The target is the molecular chaperone DnaJ from Rhodocyclales.

Target sequence: MSAQADTLERATCDECGDDFTRTAGEDWKRLCLPCWKASPAAKKSAPDRLAQLTAELAEARAEAARLRLRVLALELADAPPAIPPDMLRRLVRLCHPDRHGQSEAANQATAWLLAQRNRMENRE

Starting binder: SDDDEKEKKPFINFIKSFFKLLKEIAKDHGKDELEKLADEMEDILIEKFKKGKASIGSALYIMLKIFDFIEEEL

Predicted complex (target, then binder):
């Protein structure tokens, strides 16, 4: 699926360009082309299975990410004792309100981070 | 003690603001699974910090990793 979804929406035999028609993104409508290859049941069944498998893949990727981050949290139970200055600089850049529109969450997070950076500069 | 409390509450508020920002970013990009991930990680991290199982430094490191992960997945 070639960066799919960029395209897609009418008209035609969904499946092969008959005068039928109807398109992707909206699966109940489009068919021609090699016509969705066949029976309504196979076609309907195939798009439904593709959508189901795509959703299952997305969920599996999210679960893997959650487990990976959980493992990372457990590994940091023996955490570094101090806040590295470069970590604070990176966090300020990531949270800065200029990058997030006028998000109040960005303002609040950045304010705390800047306060910590100032404390560390005074300690150095 | 009072010194611990003075540092603990502001950091918990920072955690909440940080994850609120991440959830906003995920929501703005239509990434419901990333928004859910951020919400779950917020709860886990606050619980670990309150129980003394994470330091401020380790929590910040995890938050940086989470932000990087979410940005890559947008």
């Amino acid at each position: 699926m070639s960066a799919q979804a960029d395209t897609l929406e009418r008209a035609t035999c969904d499946e092969c360009g008959d005068d039928f028609t109807r398109t992707a993104g909206e699966d109940w409508k489009r068919l021609c082309l090699p016509c969705w290859k066949a029976s309504p049941a196979a076609k309907k069944s195939a798009p439904d299975r593709l959508a189901q498998l795509t959703a299952e893949l997305a969920e599996a990727r999210a679960e893997a990410a959650r487990l990976r981050l959980r493992v990372l949290a457990l590994e940091l139970a023996d955490a570094p004792p101090a806040i590295p200055p470069d970590m604070l600089r990176r966090l300020v850049r990531l949270c800065h309100p200029d990058r997030h529109g006028q998000s109040e969450a960005a303002n609040q997070a950045t304010a705390w981070l800047l306060a910590q950076r100032n404390r560390m500069e005074n300690r150095e | 003690s009072d010194d611990d409390e003075k540092e603990k509450k502001p950091f918990i508020n920072f955690i909440k603001s940080f994850f609120k920002l991440l959830k906003e970013i995920a929501k703005d990009h239509g990434k419901d699974e990333l928004e859910k991930l951020a919400d779950e990680m917020e709860d886990i991290l606050i619980e670990k910090f309150k129980k003394g199982k994470a330091s401020i430094g380790s929590a910040l490191y995890i938050m940086l990793k989470i932000f990087d992960f979410i940005e890559e997945e947008l």

All structures and shifts in binding described here are computed, not measured.

## Step 1

F11M+S17T makes the modelled interaction much weaker than that of the starting design, which remains the baseline. Binder Met11 still lies against target Trp112, but without an aromatic ring. Binder Thr17 loses serine's hydrogen bond to target Gln108, and the bond from binder Glu24 to target Ser103 also disappears. Either change could be responsible.

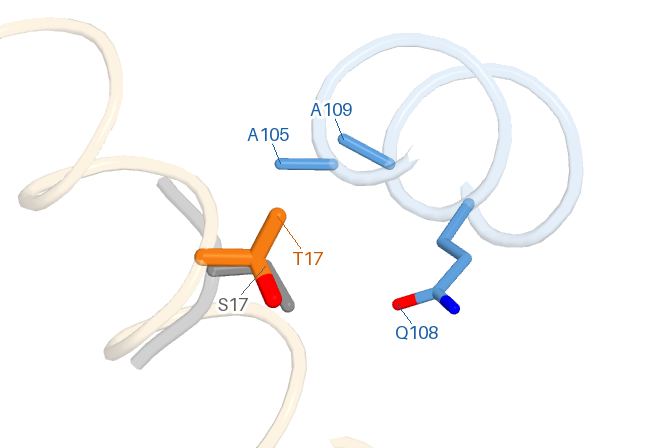
S17T near target Ala105, Gln108 and Ala109, with the old side chain gray, the new one orange and target residues blue. Dashes in these pictures mark polar contacts in a single prediction; the text counts only contacts that most of the models share.

## Step 2

With E24K+E33A, predicted affinity is essentially unchanged, and the baseline stays. Binder Lys24 gives up the hydrogen bond to target Ser103, while Ala33, like the glutamate it replaces, only grazes target Arg66. That hydrogen bond therefore looks dispensable.

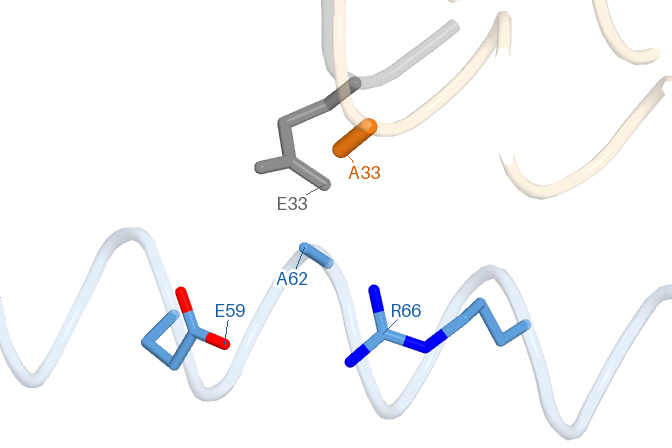
E33A beside target Glu59, Ala62 and Arg66.

## Step 3

Predicted affinity decreases sharply with F11W+L21V, and the pair is dropped. In the baseline, binder Phe11 rests on target Trp112, and binder Leu21 sits among target Cys95, His100, Ala105 and Ala106. The variant cannot be placed reliably, so an underfilled pocket at 21 or crowding at 11 is only a guess.

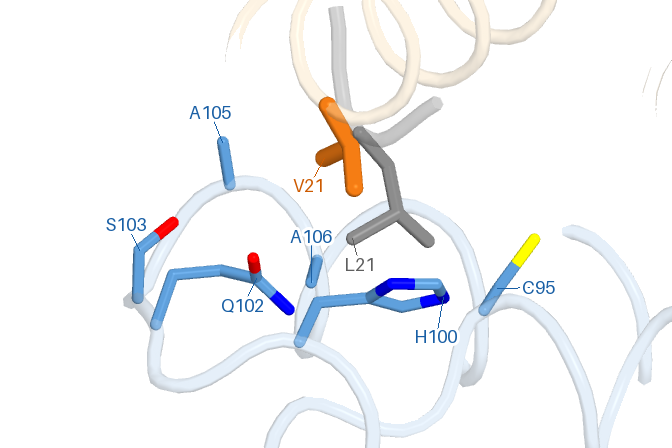
L21V among target Cys95, His100, Ala105 and Ala106.

## Step 4

L37E+K53H strengthens the modelled interaction and becomes the baseline. On the binder's second helix, Glu37 keeps leucine's contact with target Arg66 and adds target Leu69. Binder Met41 and Leu45 now reach target Ala73 and Leu76, respectively, while binder loop position 53 stays peripheral. An acid plausibly suits this arginine-rich target helix, although the two changes are not tested apart.

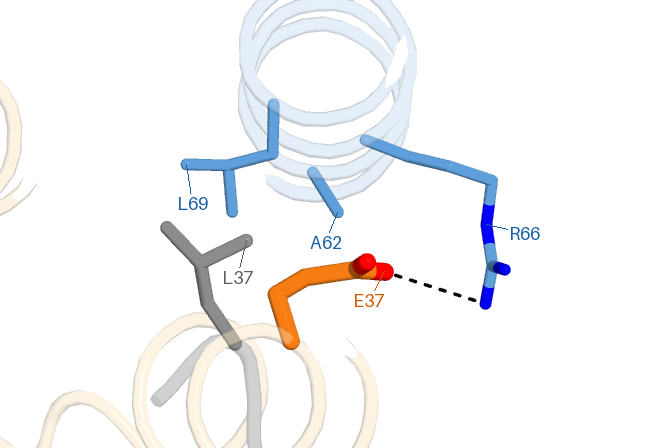
L37E with target Ala62, Arg66 and Leu69.

## Step 5

After M41I+Y61M, predicted affinity holds about level, so neither is kept. Binder Ile41 covers target Leu69 and Ala73 as methionine does. Binder Met61 only brushes target Pro80 and Met87, where tyrosine sits closely, but new contacts from binder Leu34 and Glu37 may compensate.

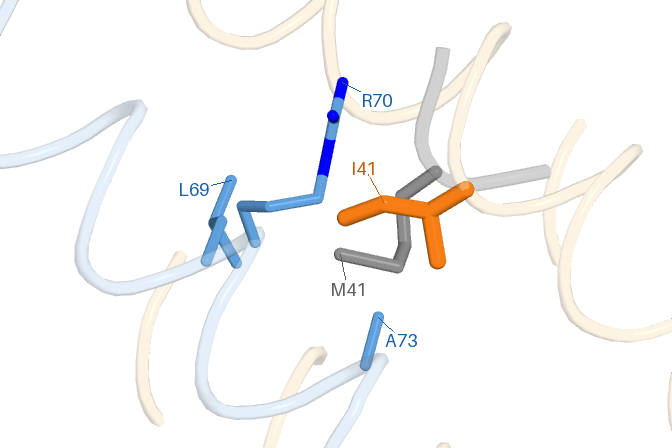
M41I facing target Leu69, Arg70 and Ala73.

## Step 6

E37A+G57L greatly weakens the modelled interaction and is discarded. No dependable bound arrangement emerges. Binder Gly57 lies close to the target's Pro80–Ile83 loop, where a leucine may not fit, and binder Ala37 lacks the reach that brings glutamate against target Arg66 and Leu69.

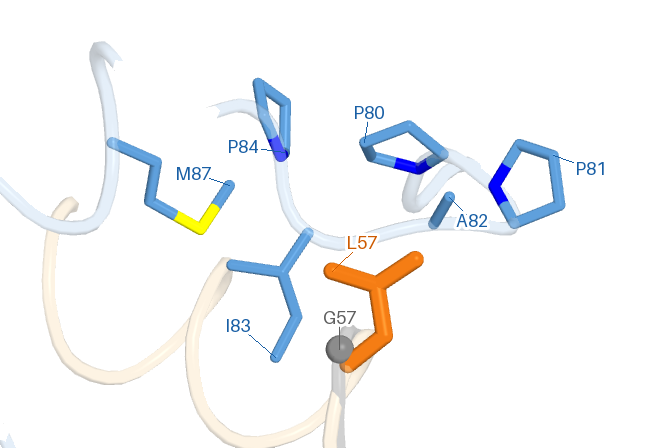
G57L beside target Pro80 through Pro84 and Met87.

## Step 7

P10E+E37L decreases predicted affinity, leaving the baseline in place. Binder position 10 skims target Trp112 before and after, and the restored Leu37 still meets target Arg66 and Leu69. The losses lie elsewhere, including binder Glu7's salt bridge to target Arg119 and binder Met41's contact with target Ala73.

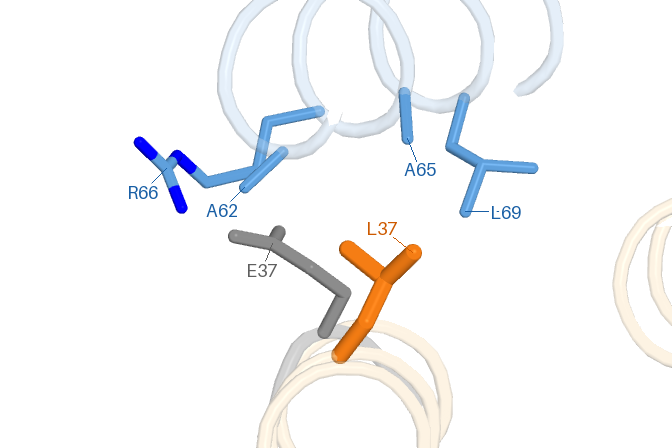
E37L near target Ala62, Ala65, Arg66 and Leu69.

## Step 8

The modelled interaction gets weaker under E37L+L64A, which is set aside. On the binder's third helix, Ala64 keeps target Leu91 but trades target Arg90 for Met87, probably burying less surface than leucine. Both returns to binder Leu37 accompany a decline, which hints that glutamate is preferred there.

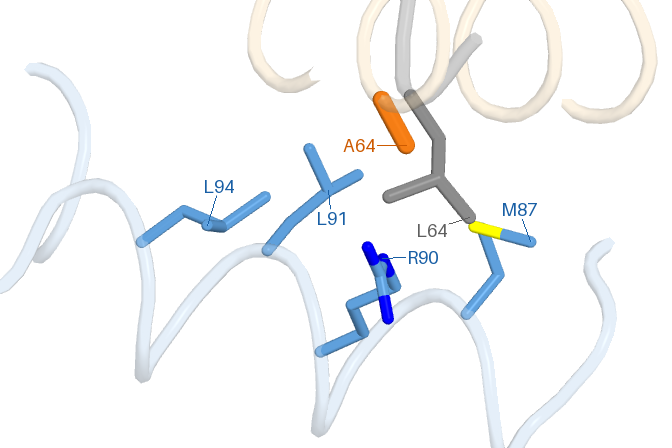
L64A with target Met87, Arg90, Leu91 and Leu94.

## Step 9

F14V+A59L brings a large decrease in predicted affinity and is rejected. Binder Phe14 normally spans target Ala109, Trp112 and Leu113, a nonpolar patch that valine is probably too small to cover. Binder Ala59 hardly reaches target Leu76. The variant's placement is too uncertain to show what either new side chain does.

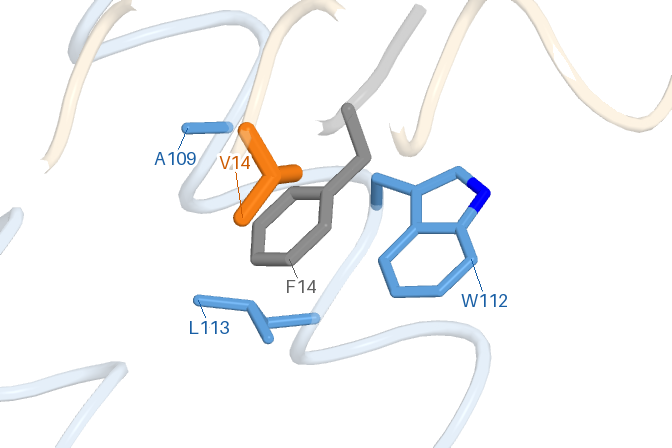
F14V against target Ala109, Trp112 and Leu113.

## Step 10

With I62F+L64N, the modelled interaction gets weaker, and the baseline holds. Binder Phe62 retains target Leu72 and Leu76 but exchanges Glu75 and Ala79 for Ala73. Binder Asn64 forms hydrogen bonds to target Arg90 and the Met87 backbone. Such bonds may not repay the cost of stripping water from an amide beside target Leu91.

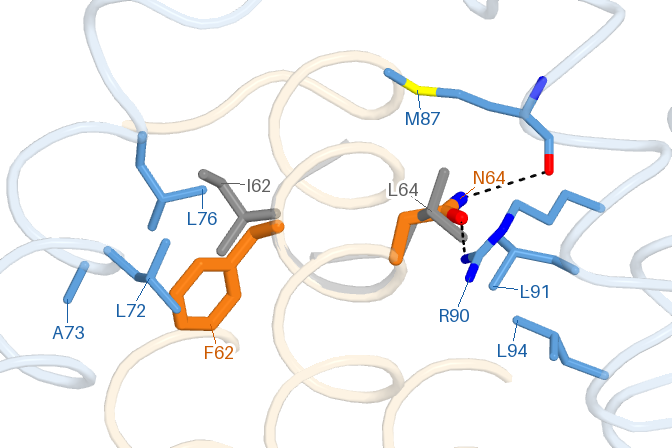
I62F+L64N with target Leu72, Leu76, Met87, Arg90 and Leu91.

## Step 11

D68I+F69V increases predicted affinity, and both changes carry forward. Binder Ile68 gives up aspartate's salt bridge to target Arg90, while binder Val69 keeps target Arg68 and Leu69 but releases Ala65. Binder Glu73 takes over that alanine, and binder Glu72 gains a salt bridge to target Arg68. Removing the bulky ring may let the helix end settle closer, though neither change is isolated.

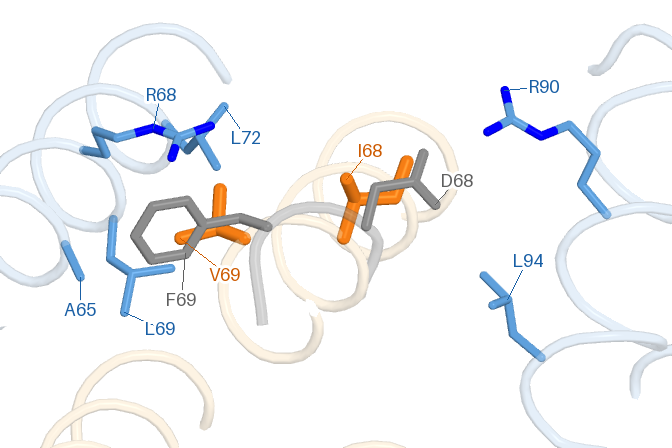
D68I+F69V near target Ala65, Arg68, Leu69 and Arg90.

## Step 12

L34W+S58V leaves the modelled interaction far weaker and is not kept. Binder Trp34 finds no stable partner, where leucine grazes target Ala65. Binder Val58 meets target Leu76, abandoning serine's contact with target Ala79 and the backbone hydrogen bond to target Pro80. A branched side chain may fit poorly against this loop.

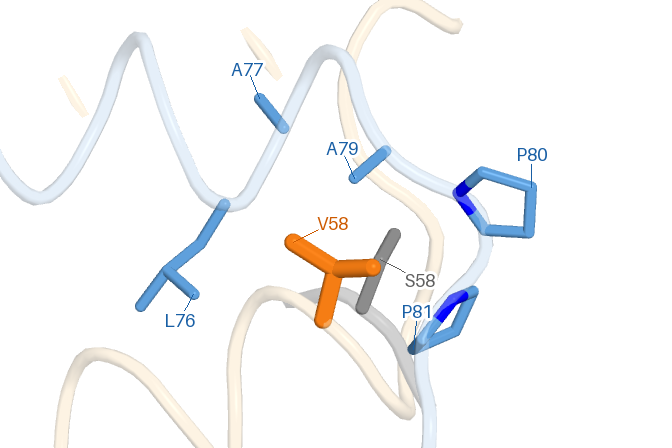
S58V beside target Leu76, Ala79 and Pro80.

## Step 13

Under I25Y+M41Q, predicted affinity decreases steeply, so the baseline stands. Binder Tyr25 stays on target His100 and adds a hydrogen bond to target Arg99. Binder Gln41 bonds to the backbone of target Leu69 but loses methionine's contacts with target Arg70 and Ala73. Since isoleucine is tolerated in step 5, position 41 seems to prefer a nonpolar group, though tyrosine's bulk could also hurt.

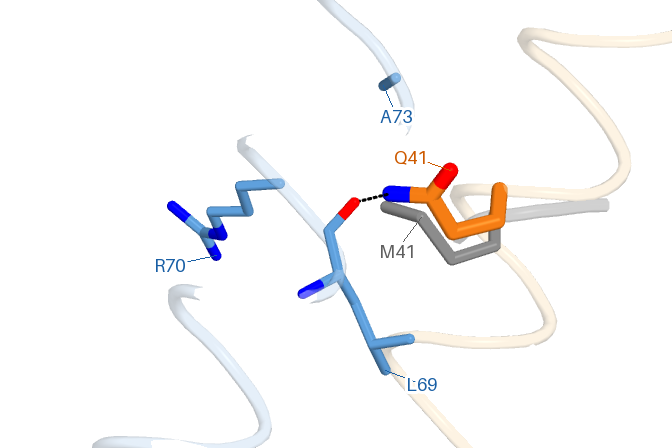
M41Q facing target Leu69, Arg70 and Ala73.

## Step 14

S17I+I62M weakens the modelled interaction and is dropped. Binder Ile17 touches target Gln108 but cannot make serine's hydrogen bond. Binder Met62 holds target Leu72 and Leu76 while losing Glu75 and Ala79, and binder Ser58 lets go of the target loop. The losses at 17 and 62 echo steps 1 and 10.

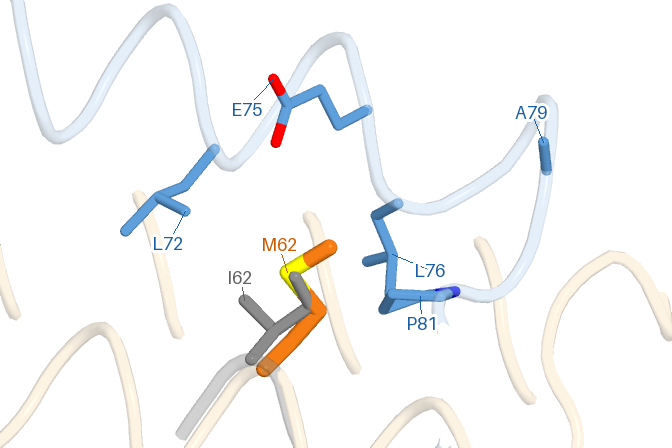
I62M with target Leu72, Glu75, Leu76 and Ala79.

## Step 15

For F14Y+I66W, predicted affinity decreases greatly, and neither change survives. Binder Tyr14 keeps phenylalanine's target partners, Ala109, Trp112 and Leu113, but may bury its hydroxyl unfavorably. Binder Trp66 retains target Leu69 and loses Leu72. Binder Phe18 also leaves target Leu91, suggesting that added bulk disturbs the wider fit.

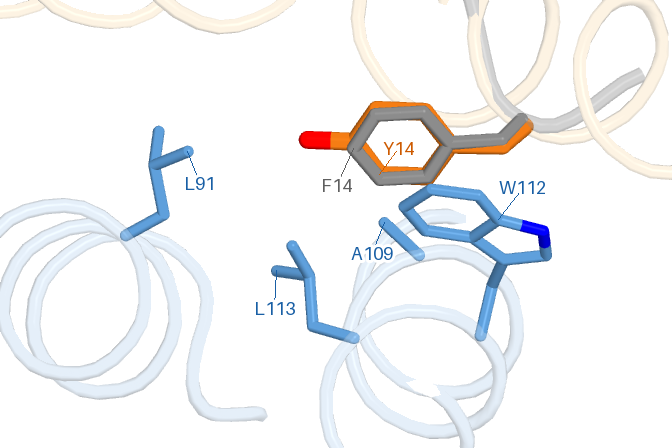
F14Y among target Leu91, Ala109, Trp112 and Leu113.

## Step 16

L60P+E71L produces a much weaker modelled interaction and is discarded. Binder Leu60 reaches target Ile83, Met87, Leu91 and Trp112, whereas proline keeps only Ile83 and may distort the third helix. Binder Leu71 also forfeits glutamate's salt bridge to target Arg99.

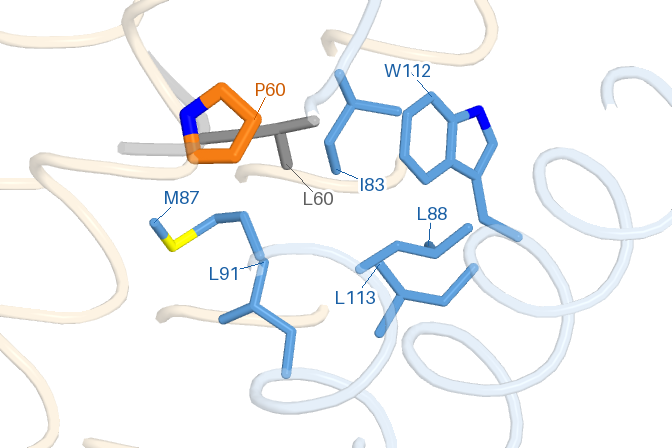
L60P near target Ile83, Met87, Leu91 and Trp112.

## Step 17

K48Y+F67W makes no clear difference to predicted affinity, and the baseline is retained. Binder Tyr48 stays on target Leu76 and adds Ala77. Binder Trp67 keeps target Leu94 while swapping Cys95 for His100. Both sites appear to accept larger rings without benefiting.

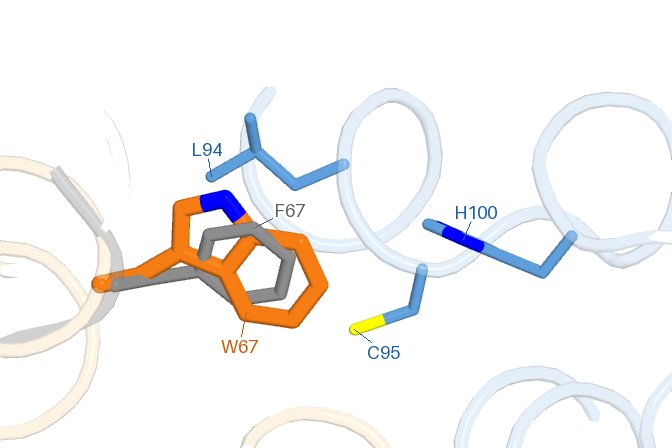
F67W beside target Leu94, Cys95 and His100.

## Step 18

With P10S+L45F, the modelled interaction gets stronger, giving a new baseline. Binder Ser10 forms a hydrogen bond to target Trp112, which proline only skims, and may also regularize the first helix. Binder Phe45 reaches target Leu76, a contact that leucine loses in step 11. Binder Ser55 and Ser58 add hydrogen bonds to the target's Ala79–Pro81 backbone. Either change, or both, may supply the gain.

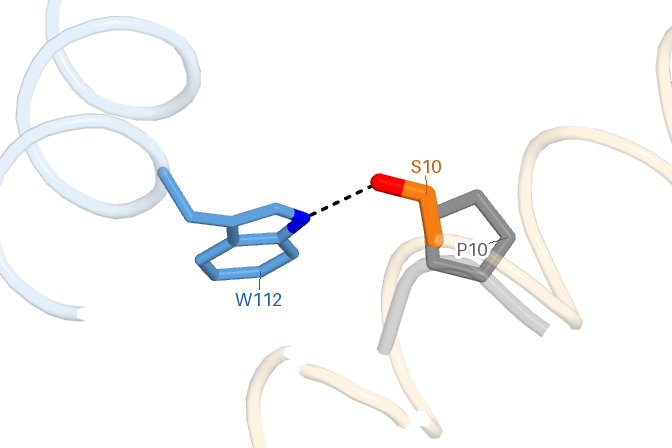
P10S next to target Trp112.

## What the target favors

The best design combines L37E+K53H, D68I+F69V and P10S+L45F, and its predicted affinity is far above that of the start.

Final binder: SDDDEKEKKSFINFIKSFFKLLKEIAKDHGKDELEKEADEMEDIFIEKFKKGHASIGSALYIMLKIFIVIEEEL

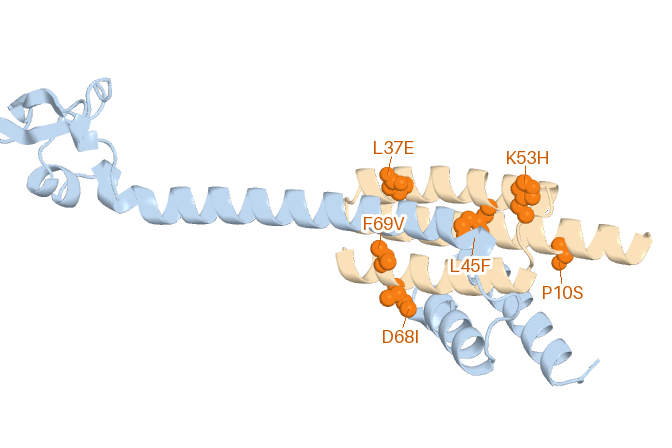
The final complex, with the target pale blue, the binder pale orange and side chains that differ from the start as orange spheres.

The predictions favor a closely fitted nonpolar core, although paired changes make each positional preference an inference. Binder Phe11 and Phe14 cover target Trp112, binder Phe18, Leu60 and Leu64 surround target Leu91, and binder Leu21 sits by target Cys95 and His100. Along the target's Leu69–Leu76 stretch, the binder does best with hydrophobic side chains: methionine or isoleucine at 41, phenylalanine at 45, isoleucine at 62 and 66, and valine at 69.

Around that core, the models favor acids at binder positions 37, 40, 71 and 72, facing target arginines. They also favor small serines at binder positions 10, 17 and 58, which bond to target Trp112, Gln108 and the loop backbone, respectively.

The predictions argue against shrinking core side chains or making them polar, even when a hydrogen bond is gained. They also disfavor proline at binder position 60 and extra bulk at 57 and 58, where the binder meets the target's loop.